The nanobody covers a mostly aromatic face of its target, a 5-oxoprolinase subunit B family protein from Actinomycetes. Strands supply phenylalanine and tyrosine side chains, and the loops around them add a tryptophan, basic arginines and an acidic aspartate. A binder here meets greasy ground with charged edges. Every structure described is modelled, and every effect on binding comes from a computed judgement of the interface, not from an experiment.

Target sequence: MTFAPGAGGVVRRLIGETLAGLDGDGAGAARAAGALVTIPVRYDGPDLAEVARRSGLTAAEVVSRHCAPTYVAEFIGFAPGFAYLGGLDPALRLPRLESPRTRVPAGAVGIAGDYTAVYPRPSPGGWLLLGTTTMTLFDLAEDPPTPLRAGARVRFEAIG

Starting nanobody sequence: EVQLVESGGGLVQAGGSLRLSCAASGFTSSNRVSTWYRQAPGKEREWVAAITPIGSASYADSVKGRFTISRDNSKNTVYLQMNSLKPEDTAVYYCNVLEMEGDDIREKYWGQGTQVTVSS

Predicted complex (target, then binder):
Amino acid sequence: MTFAPGAGGVVRRLIGETLAGLDGDGAGAARAAGALVTIPVRYDGPDLAEVARRSGLTAAEVVSRHCAPTYVAEFIGFAPGFAYLGGLDPALRLPRLESPRTRVPAGAVGIAGDYTAVYPRPSPGGWLLLGTTTMTLFDLAEDPPTPLRAGARVRFEAIG
Amino acid sequence: EVQLVESGGGLVQAGGSLRLSCAASGFTSSNRVSTWYRQAPGKEREWVAAITPIGSASYADSVKGRFTISRDNSKNTVYLQMNSLKPEDTAVYYCNVLEMEGDDIREKYWGQGTQVTVSS
Repeated sequence: MTFAPGAGGVVRRLIGETLAGLDGDGAGAARAAGALVTIPVRYDGPDLAEVARRSGLTAAEVVSRHCAPTYVAEFIGFAPGFAYLGGLDPALRLPRLESPRTRVPAGAVGIAGDYTAVYPRPSPGGWLLLGTTTMTLFDLAEDPPTPLRAGARVRFEAIG
Repeated sequence: EVQLVESGGGLVQAGGSLRLSCAASGFTSSNRVSTWYRQAPGKEREWVAAITPIGSASYADSVKGRFTISRDNSKNTVYLQMNSLKPEDTAVYYCNVLEMEGDDIREKYWGQGTQVTVSS
């Protein structure tokens, strides 16, 4: 299916929620702001071994260090549901690929520079891919359509 | 040469207000995310607020409702209006700018910081 019919309405609502709603309704915001989004990840990404090599870590150490922080969605950019998650371990702060992939699948978990993110839909991209998640991060049929609003707290959990 | 200059810091009593400015020069693209971070003595640097090229603002929980980030493109300046200041807001505040291209962060720039001190 496509996003075109009604996508404009949802996009306006998401933008409005980003500009107004994520500053939090005072009484309820404390509880909502404390909510932690846990993203299950299979660390089967094509760049995991290269990240390990460049960082001087084992693959298991890359996974452990990627899972350890609680990240903050500092901003939404590039595409709806693409949250730039700050807090990446310094050892994992590597530049993106020189030659980006023509197609990165939805659910791909990547790192680039100071940030980690999950691609919400297929797109070209040069982030170093550590793994994949089957968790839906943008779905117009949901309310809200993404759990990753600006300011959200996020952790990754390795699955088997 | 890219330069970021923070200003507007100072000493203020609890409950007071300050407006920080981050003036930018030397950039060739307006596709920039501007971010304020702060670092209190003995603590790690923490994210405070960000504003995207389309004007979407975001805030850390600790400052929501008290701080407002905004941008004046005609002056290449980003502001942080800080109201209802608390002693816990005492820190050096740093302006950070990310030059964006698609999903890529092409470059990252830091200012030198401006001191904010909130007395009780």

Residues are numbered sequentially along each chain. On the target, F75, Y84, Y115 and W127 form the aromatic ground, with R96, R149 and D114 as charged neighbours. In the starting binder, CDR3 does most of the covering: L98 packs on F75 and Y115, M100 on F75 and Y84, and I105 on Y84 and Y115. Binder D103 and D104 form salt bridges with target R96, and binder K108 forms one with target D114. Beside them, binder W47 packs on V72, E74 and G151, V33 packs on F75, and the S58 side chain hydrogen-bonds to the backbone of E74. This starting design is the first incumbent.

## S56R

Problem: In CDR2 of the binder, a small polar serine gives way to a long, positively charged arginine. Is the effect of S56R on affinity positive, negative, or null?

Solution: Null, as predicted; the incumbent stays. S56 has no steady target contact. In the mutant, R56 only grazes target L19, A20 and D23, and the pose shifts. Arginine could in principle pair with acidic D23, but no salt bridge forms, which may be why the added length brings nothing.

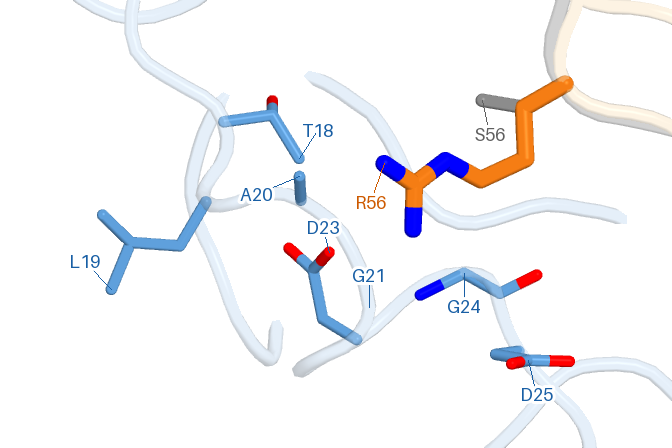
S56R, with the old side chain in gray, the new one in orange and target residues, including L19, A20 and D23, in blue; the old binder is laid onto the new pose. Throughout, dashed lines are the polar contacts of just the one model drawn; a bond that most other predictions lack is treated as absent in the text.

## S56G/G102N/D103Y

Problem: One mutant combines a CDR2 replacement, S56G, with two in CDR3: G102N adds a polar side chain, and D103Y trades an acid for a large aromatic. Would it hold the target more firmly than the incumbent?

Solution: No, about as firmly as before, by prediction; the incumbent stays. G56 still has no steady contact, and N102 touches F78 and Y84 as lightly as G102 did. D103 gives up its salt bridge with R96, its hydrogen bond to Y119 and its packing on F78 and W127. Y103 packs instead on A79, F82 and S123, keeping a backbone hydrogen bond to Y84. New aromatic packing may offset the lost charge pairing, though the replacements are not separated.

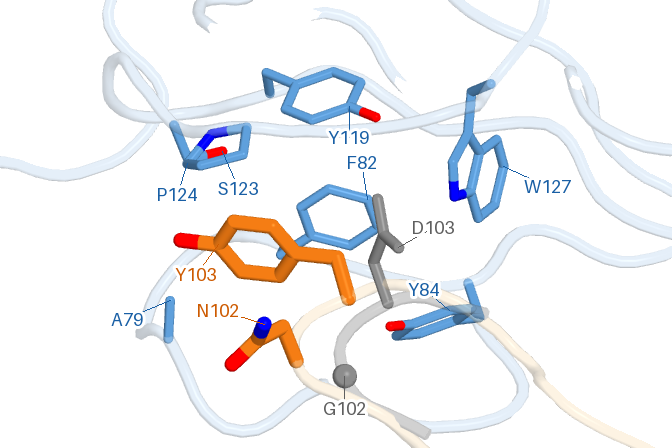
D103Y and G102N beside target residues A79, F82, Y84, Y119, S123, P124 and W127.

## I105V

Problem: Late in CDR3, isoleucine becomes valine, a slightly smaller side chain of the same greasy kind. Does I105V leave the binder binding the target any differently from the incumbent?

Solution: No, essentially no differently in the model; the incumbent stays. I105 packs on target Y84 and Y115, while V105 keeps only Y115. Nearby, binder D104 loses its salt bridge with R96 and binder D103 gains a hydrogen bond to W127. The likely reason for so small an effect is that valine remains hydrophobic against Y115.

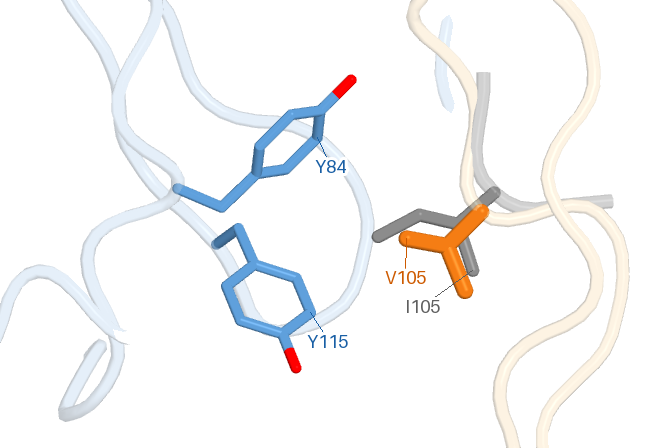
I105V beside target residues Y84 and Y115.

## K108D

Problem: At the end of CDR3, a basic lysine becomes an acidic aspartate, reversing the charge. In which direction does K108D shift affinity for the target?

Solution: Neither direction; predicted affinity is unchanged, and the incumbent stays. K108 forms a salt bridge with target D114, whereas D108 sets a like charge near that same residue. Such a swap would ordinarily be expected to hurt. That it doesn't suggests this charged edge counts for little in the prediction.

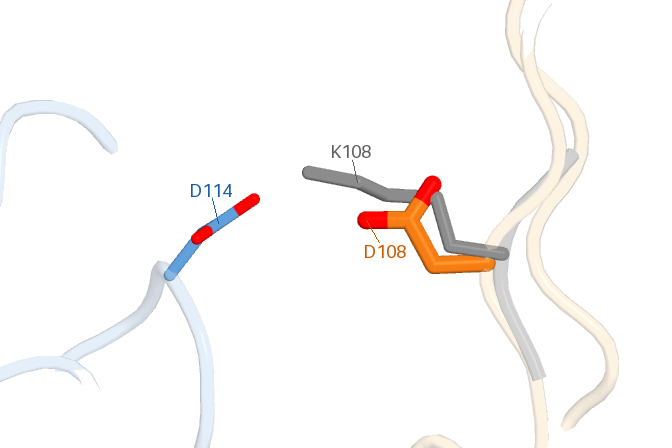
K108D beside target residue D114.

## L98V

Problem: Early in CDR3, leucine becomes valine, which is hydrophobic but shorter. Is the effect of L98V on affinity positive, negative, or null?

Solution: Negative, and the predicted loss is large; the incumbent stays. L98 packs on both F75 and Y115 of the target. V98 loses F75 and merely brushes Y115, and the pose shifts. The probable reason is size: valine fills less of the space between these aromatic residues.

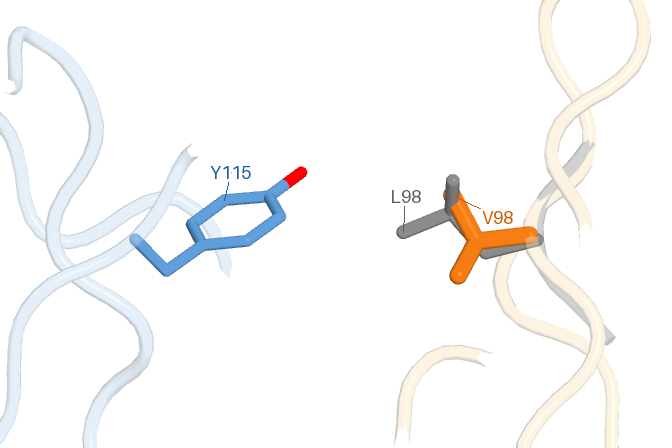
L98V beside target residue Y115, with the old binder laid onto the new pose.

## I54G/I105P

Problem: This mutant strips the side chain from CDR2 position 54 and puts a compact, rigid proline at CDR3 position 105. Does it hold the target more firmly than the incumbent?

Solution: Yes, more firmly, by prediction, and it becomes the new incumbent. Neither I54 nor G54 has a steady target contact. I105 packs on Y84 and Y115; P105 packs on A112, Y115 and W127. The pose shifts, bringing a salt bridge between binder D61 and target R149 and packing of binder K108 on Y115, while D103 loses its hydrogen bond to Y119 and its packing on W127. Proline's hydrophobic fit among the aromatics may help, but the two replacements arrive together and share any credit.

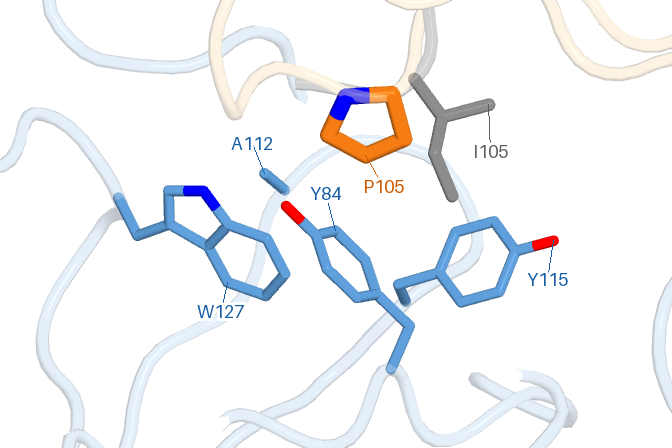
I105P beside target residues Y84, A112, Y115 and W127, with the old binder laid onto the new pose.

## M100S

Problem: In mid-CDR3, a long, greasy methionine becomes a small, polar serine. Does M100S leave the binder binding any differently from the incumbent?

Solution: Yes, far more weakly, according to the model; the incumbent stays. M100 packs on target F75 and Y84. For the mutant, the prediction settles on no reliable pose, so S100 has no contacts worth reading. Serine is probably too short and too polar to replace methionine against two aromatic rings.

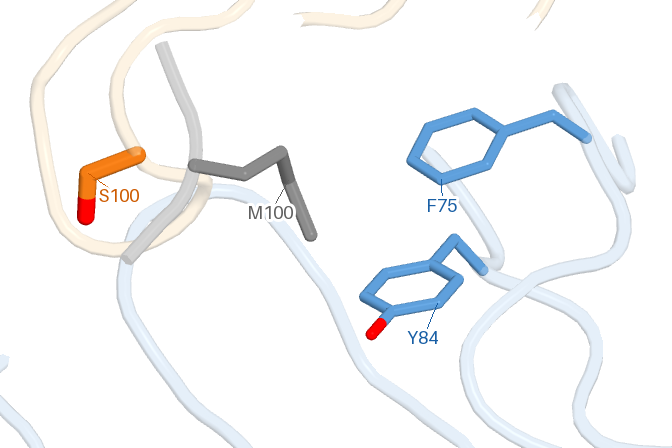
M100S beside target residues F75 and Y84, with the mutant laid onto the earlier design's pose.

## D104E

Problem: In CDR3, aspartate becomes glutamate, which keeps the negative charge on a longer side chain. In which direction does D104E shift affinity?

Solution: Neither direction; affinity is expected to stay level, and so does the incumbent. D104 packs on target R96. E104 packs there too and adds a salt bridge, while the pose shifts. Both side chains offer R96 a negative charge, which may explain why the exchange makes so little difference.

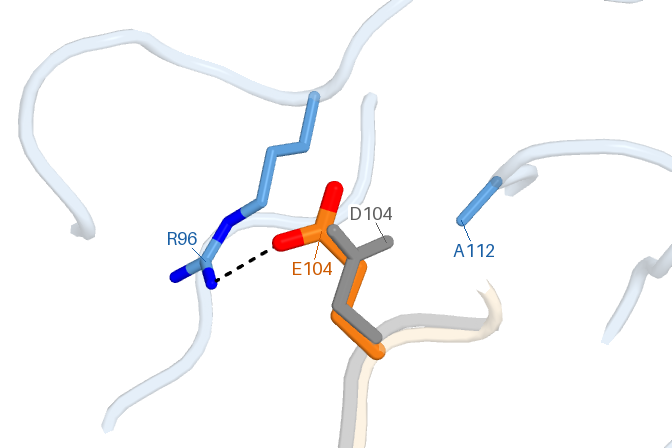
D104E beside target residues R96 and A112.

## L98P/E101R

Problem: Two CDR3 replacements come together: leucine to proline at 98, and acidic glutamate to basic arginine at 101. Is their joint effect on affinity positive, negative, or null?

Solution: Negative, by prediction; the incumbent stays. L98 packs on F75 and Y115, but P98 keeps only F75. Neither E101 nor R101 has a steady contact. As the pose shifts, binder D61 loses its salt bridge with R149 and M100 moves its packing from F75 to G77, although S58 gains packing and a side-chain hydrogen bond at A150. Lost hydrophobic cover on Y115 is a plausible cause, but the pair leaves the blame undivided.

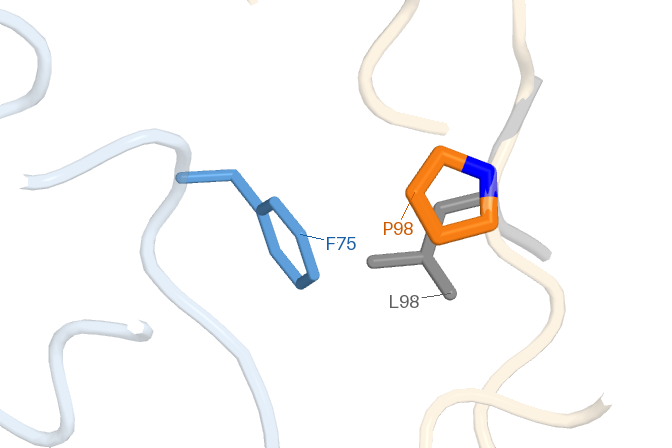
L98P beside target residue F75, with the old binder laid onto the new pose.

## S58Y/D104P/P105V

Problem: A large aromatic replaces serine at CDR2 position 58, while in CDR3 proline replaces the acid at 104 and valine replaces the proline at 105. Does this mutant hold the target more firmly than the incumbent?

Solution: No, far less firmly in the prediction; the incumbent stays. Before the change, S58 lightly touches A150, D104 packs on R96, and P105 packs on A112, Y115 and W127. Afterwards no trustworthy pose emerges, so the new side chains cannot be assigned contacts. Proline at 104 does remove the negative charge beside R96, a possible factor, but nothing here isolates it.

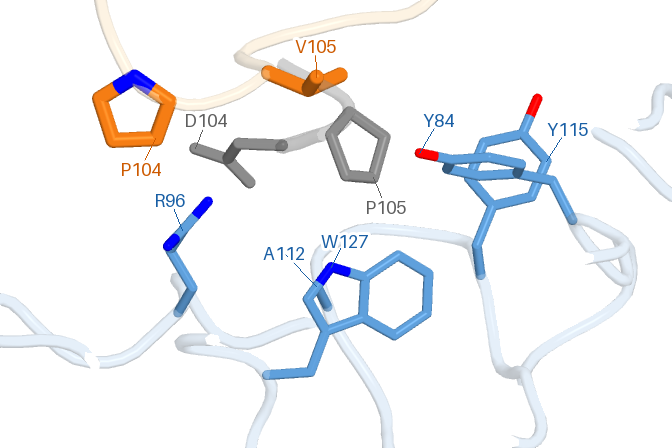
P105V and D104P beside target residues Y84, R96, A112, Y115 and W127, with the mutant laid onto the earlier design's pose.

## L98F/K108D

Problem: CDR3 receives a bulkier, aromatic side chain at 98 and a reversed charge at 108. Does the mutant bind the target any differently from the incumbent?

Solution: Yes, much more weakly, the model predicts; the incumbent stays. L98 packs on F75 and Y115, and K108 packs on D114 and Y115 with a hydrogen bond to Y115. The mutant adopts a different pose, in which F98 packs on S123 and P124 and D108 forms a salt bridge with R121. Phenylalanine may be too bulky for leucine's place, though the replacements are not tested apart in this background.

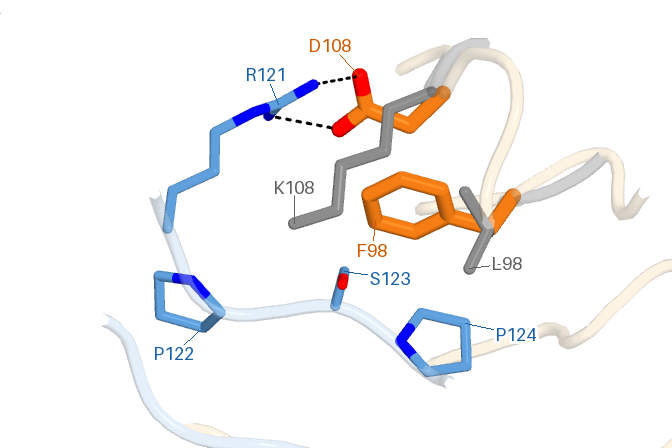
L98F and K108D beside target residues R121, P122, S123 and P124, with the old binder laid onto the new pose.

## P105L

Problem: At CDR3 position 105, compact proline becomes leucine, a longer and more flexible hydrophobic. In which direction does P105L shift affinity?

Solution: Neither direction; predicted affinity barely moves, and the incumbent stays. P105 packs on A112, Y115 and W127. L105 keeps all of these and adds Y84, but the pose shifts and the backbone of D103 loses its hydrogen bond to Y84. The added packing and the lost hydrogen bond may roughly cancel.

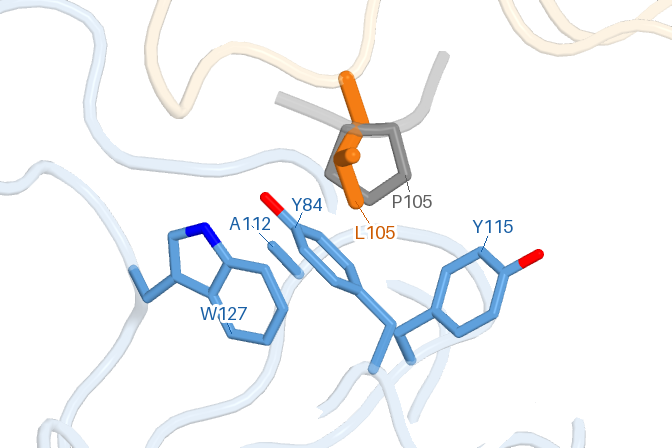
P105L beside target residues Y84, A112, Y115 and W127.

## D103N

Problem: In CDR3, aspartate becomes asparagine, nearly the same size but without the charge. Is the effect of D103N on affinity positive, negative, or null?

Solution: Positive, by prediction, and the mutant becomes the new incumbent. D103 packs on F78, while N103 packs on F82; the backbone hydrogen bonds to Y84 and W127 remain. Nearby, binder E101 gains a salt bridge with target R96. A neutral side chain may sit more comfortably among these aromatic residues than a charged one.

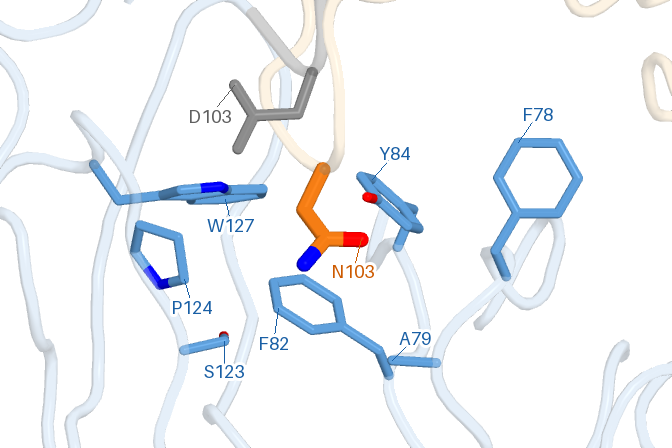
D103N beside target residues F78, A79, F82, Y84, S123, P124 and W127.

## N31L/M100V/P105W

Problem: CDR1 gains a greasy leucine at 31, while CDR3 takes a shorter valine at 100 and a very large tryptophan at 105. Does this mutant hold the target more firmly than the incumbent?

Solution: No, less firmly, in the model's estimate; the incumbent stays. Position 31 has no steady contact before or after. M100 packs on Y84, which V100 only skims. W105 keeps the packing of P105 on A112, Y115 and W127, adding Y84, G113 and a backbone hydrogen bond to R96. Weaker cover at position 100 may outweigh those gains, but the combination leaves this open.

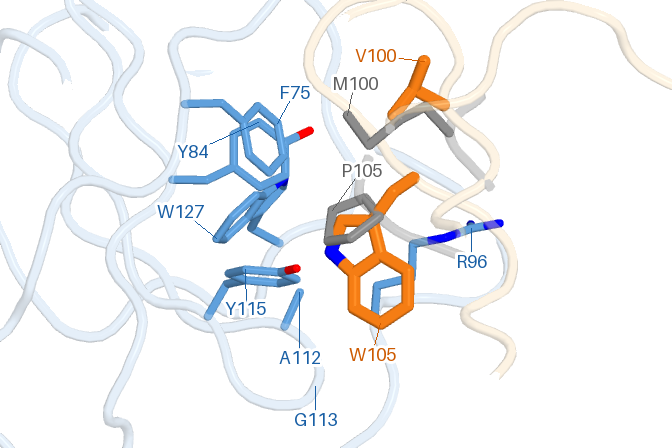
P105W and M100V beside target residues F75, Y84, R96, A112, G113, Y115 and W127.

## A57L/R106K/K108T

Problem: CDR2 takes a larger hydrophobic at 57. In CDR3, arginine becomes lysine at 106, and lysine becomes small, neutral threonine at 108. Does the mutant bind any differently from the incumbent?

Solution: Yes, more strongly, by prediction, and it becomes the new incumbent. Position 57 has no steady contact either way. R106 packs on R96 despite the like charge; K106 lets go. K108 loses its salt bridge and packing with D114 and its hydrogen bond to Y115, leaving T108 a faint touch on D114. Binder P105 gains packing on Y84. With more contacts lost than won, the contacts do not explain the gain, and no single replacement can claim it.

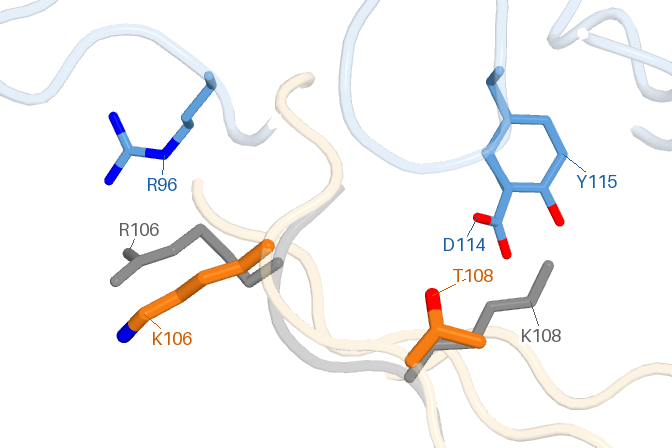
K108T and R106K beside target residues R96, D114 and Y115.

## K106R/E107K

Problem: In late CDR3, lysine becomes arginine at 106, and acidic glutamate becomes basic lysine at 107. In which direction does the pair shift affinity?

Solution: Neither direction; affinity is predicted to hold steady, and the incumbent stays. K106 has no steady contact, while R106 again packs on target R96 with a like charge close by. Position 107 has no steady contact before or after. Packing and repulsion at R96 may offset each other.

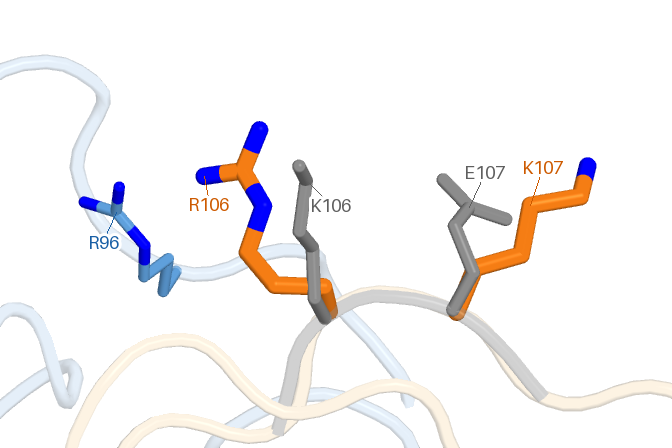
K106R and E107K beside target residue R96.

## V33I/L98K/N103P

Problem: CDR1 takes a slightly larger hydrophobic at 33. In CDR3, greasy leucine becomes charged lysine at 98, and asparagine becomes proline at 103. Is the joint effect on affinity positive, negative, or null?

Solution: Negative, by prediction; the incumbent stays. I33 packs on F75 just as V33 does. L98 packs on F75 and Y115; K98 gives up F75 but packs on D114 and Y115 and forms a salt bridge with D114. N103 packs on F82, P103 on F78, and the backbone hydrogen bond to W127 disappears. Lysine's charge may serve the greasy ground at F75 poorly, but the replacements are not separated.

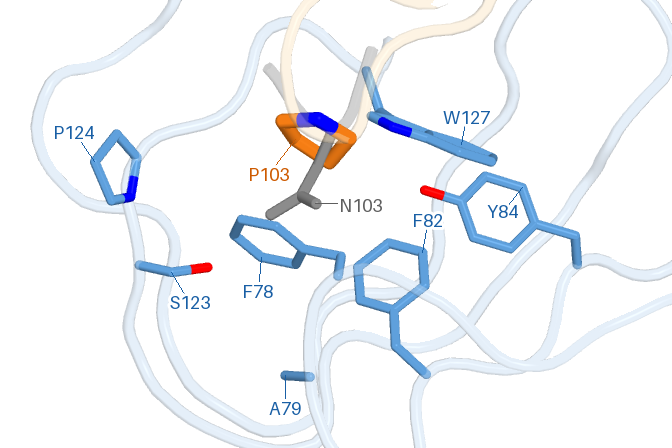
N103P beside target residues F78, A79, F82, Y84, S123, P124 and W127.

The overall best is therefore the mutant that adds A57L/R106K/K108T to I54G/I105P and D103N. Its predicted binding is far better than the starting design's, and its modelled interface is confident.

Final nanobody sequence: EVQLVESGGGLVQAGGSLRLSCAASGFTSSNRVSTWYRQAPGKEREWVAAITPGGSLSYADSVKGRFTISRDNSKNTVYLQMNSLKPEDTAVYYCNVLEMEGNDPKETYWGQGTQVTVSS

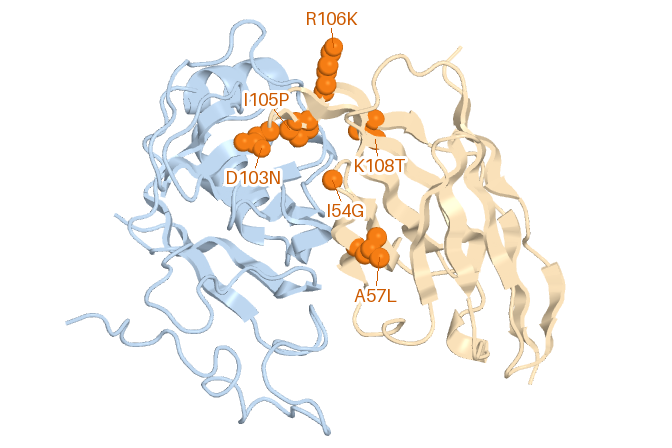
The whole final complex, with the target in pale blue, the binder in pale orange and the side chains that differ from the start as orange spheres.

## What this target wants from a binder

The predictions favor a greasy CDR3 centre. Leucine at binder position 98 suits target F75 and Y115: valine alone costs much, and proline, phenylalanine and lysine all accompany losses in combined mutants. Methionine at 100 covers Y84; serine alone is heavily penalized, and valine appears in a weaker combination. At 105, a hydrophobic side chain suits A112, Y115 and W127. Proline is the one carried forward, though leucine does about as well, and tryptophan's extra contacts accompany a loss.

Around that centre, polarity matters. Neutral asparagine at 103 is favored over aspartate beside the aromatics, while an acid at 104, of either length, suits R96. E101 also pairs with R96 in the final model, and D61 pairs with R149. S58 hydrogen-bonds through its side chain to the backbone of E74, and W47 and V33 add packing; W47 is never varied, so its importance is untested.

Avoid shrinking or charging position 98, and avoid a small polar side chain at 100. Don't count on a salt bridge to D114: losing it alone changes nothing in the prediction, and the final design does without it. Nor does a longer list of contacts guarantee a better binder.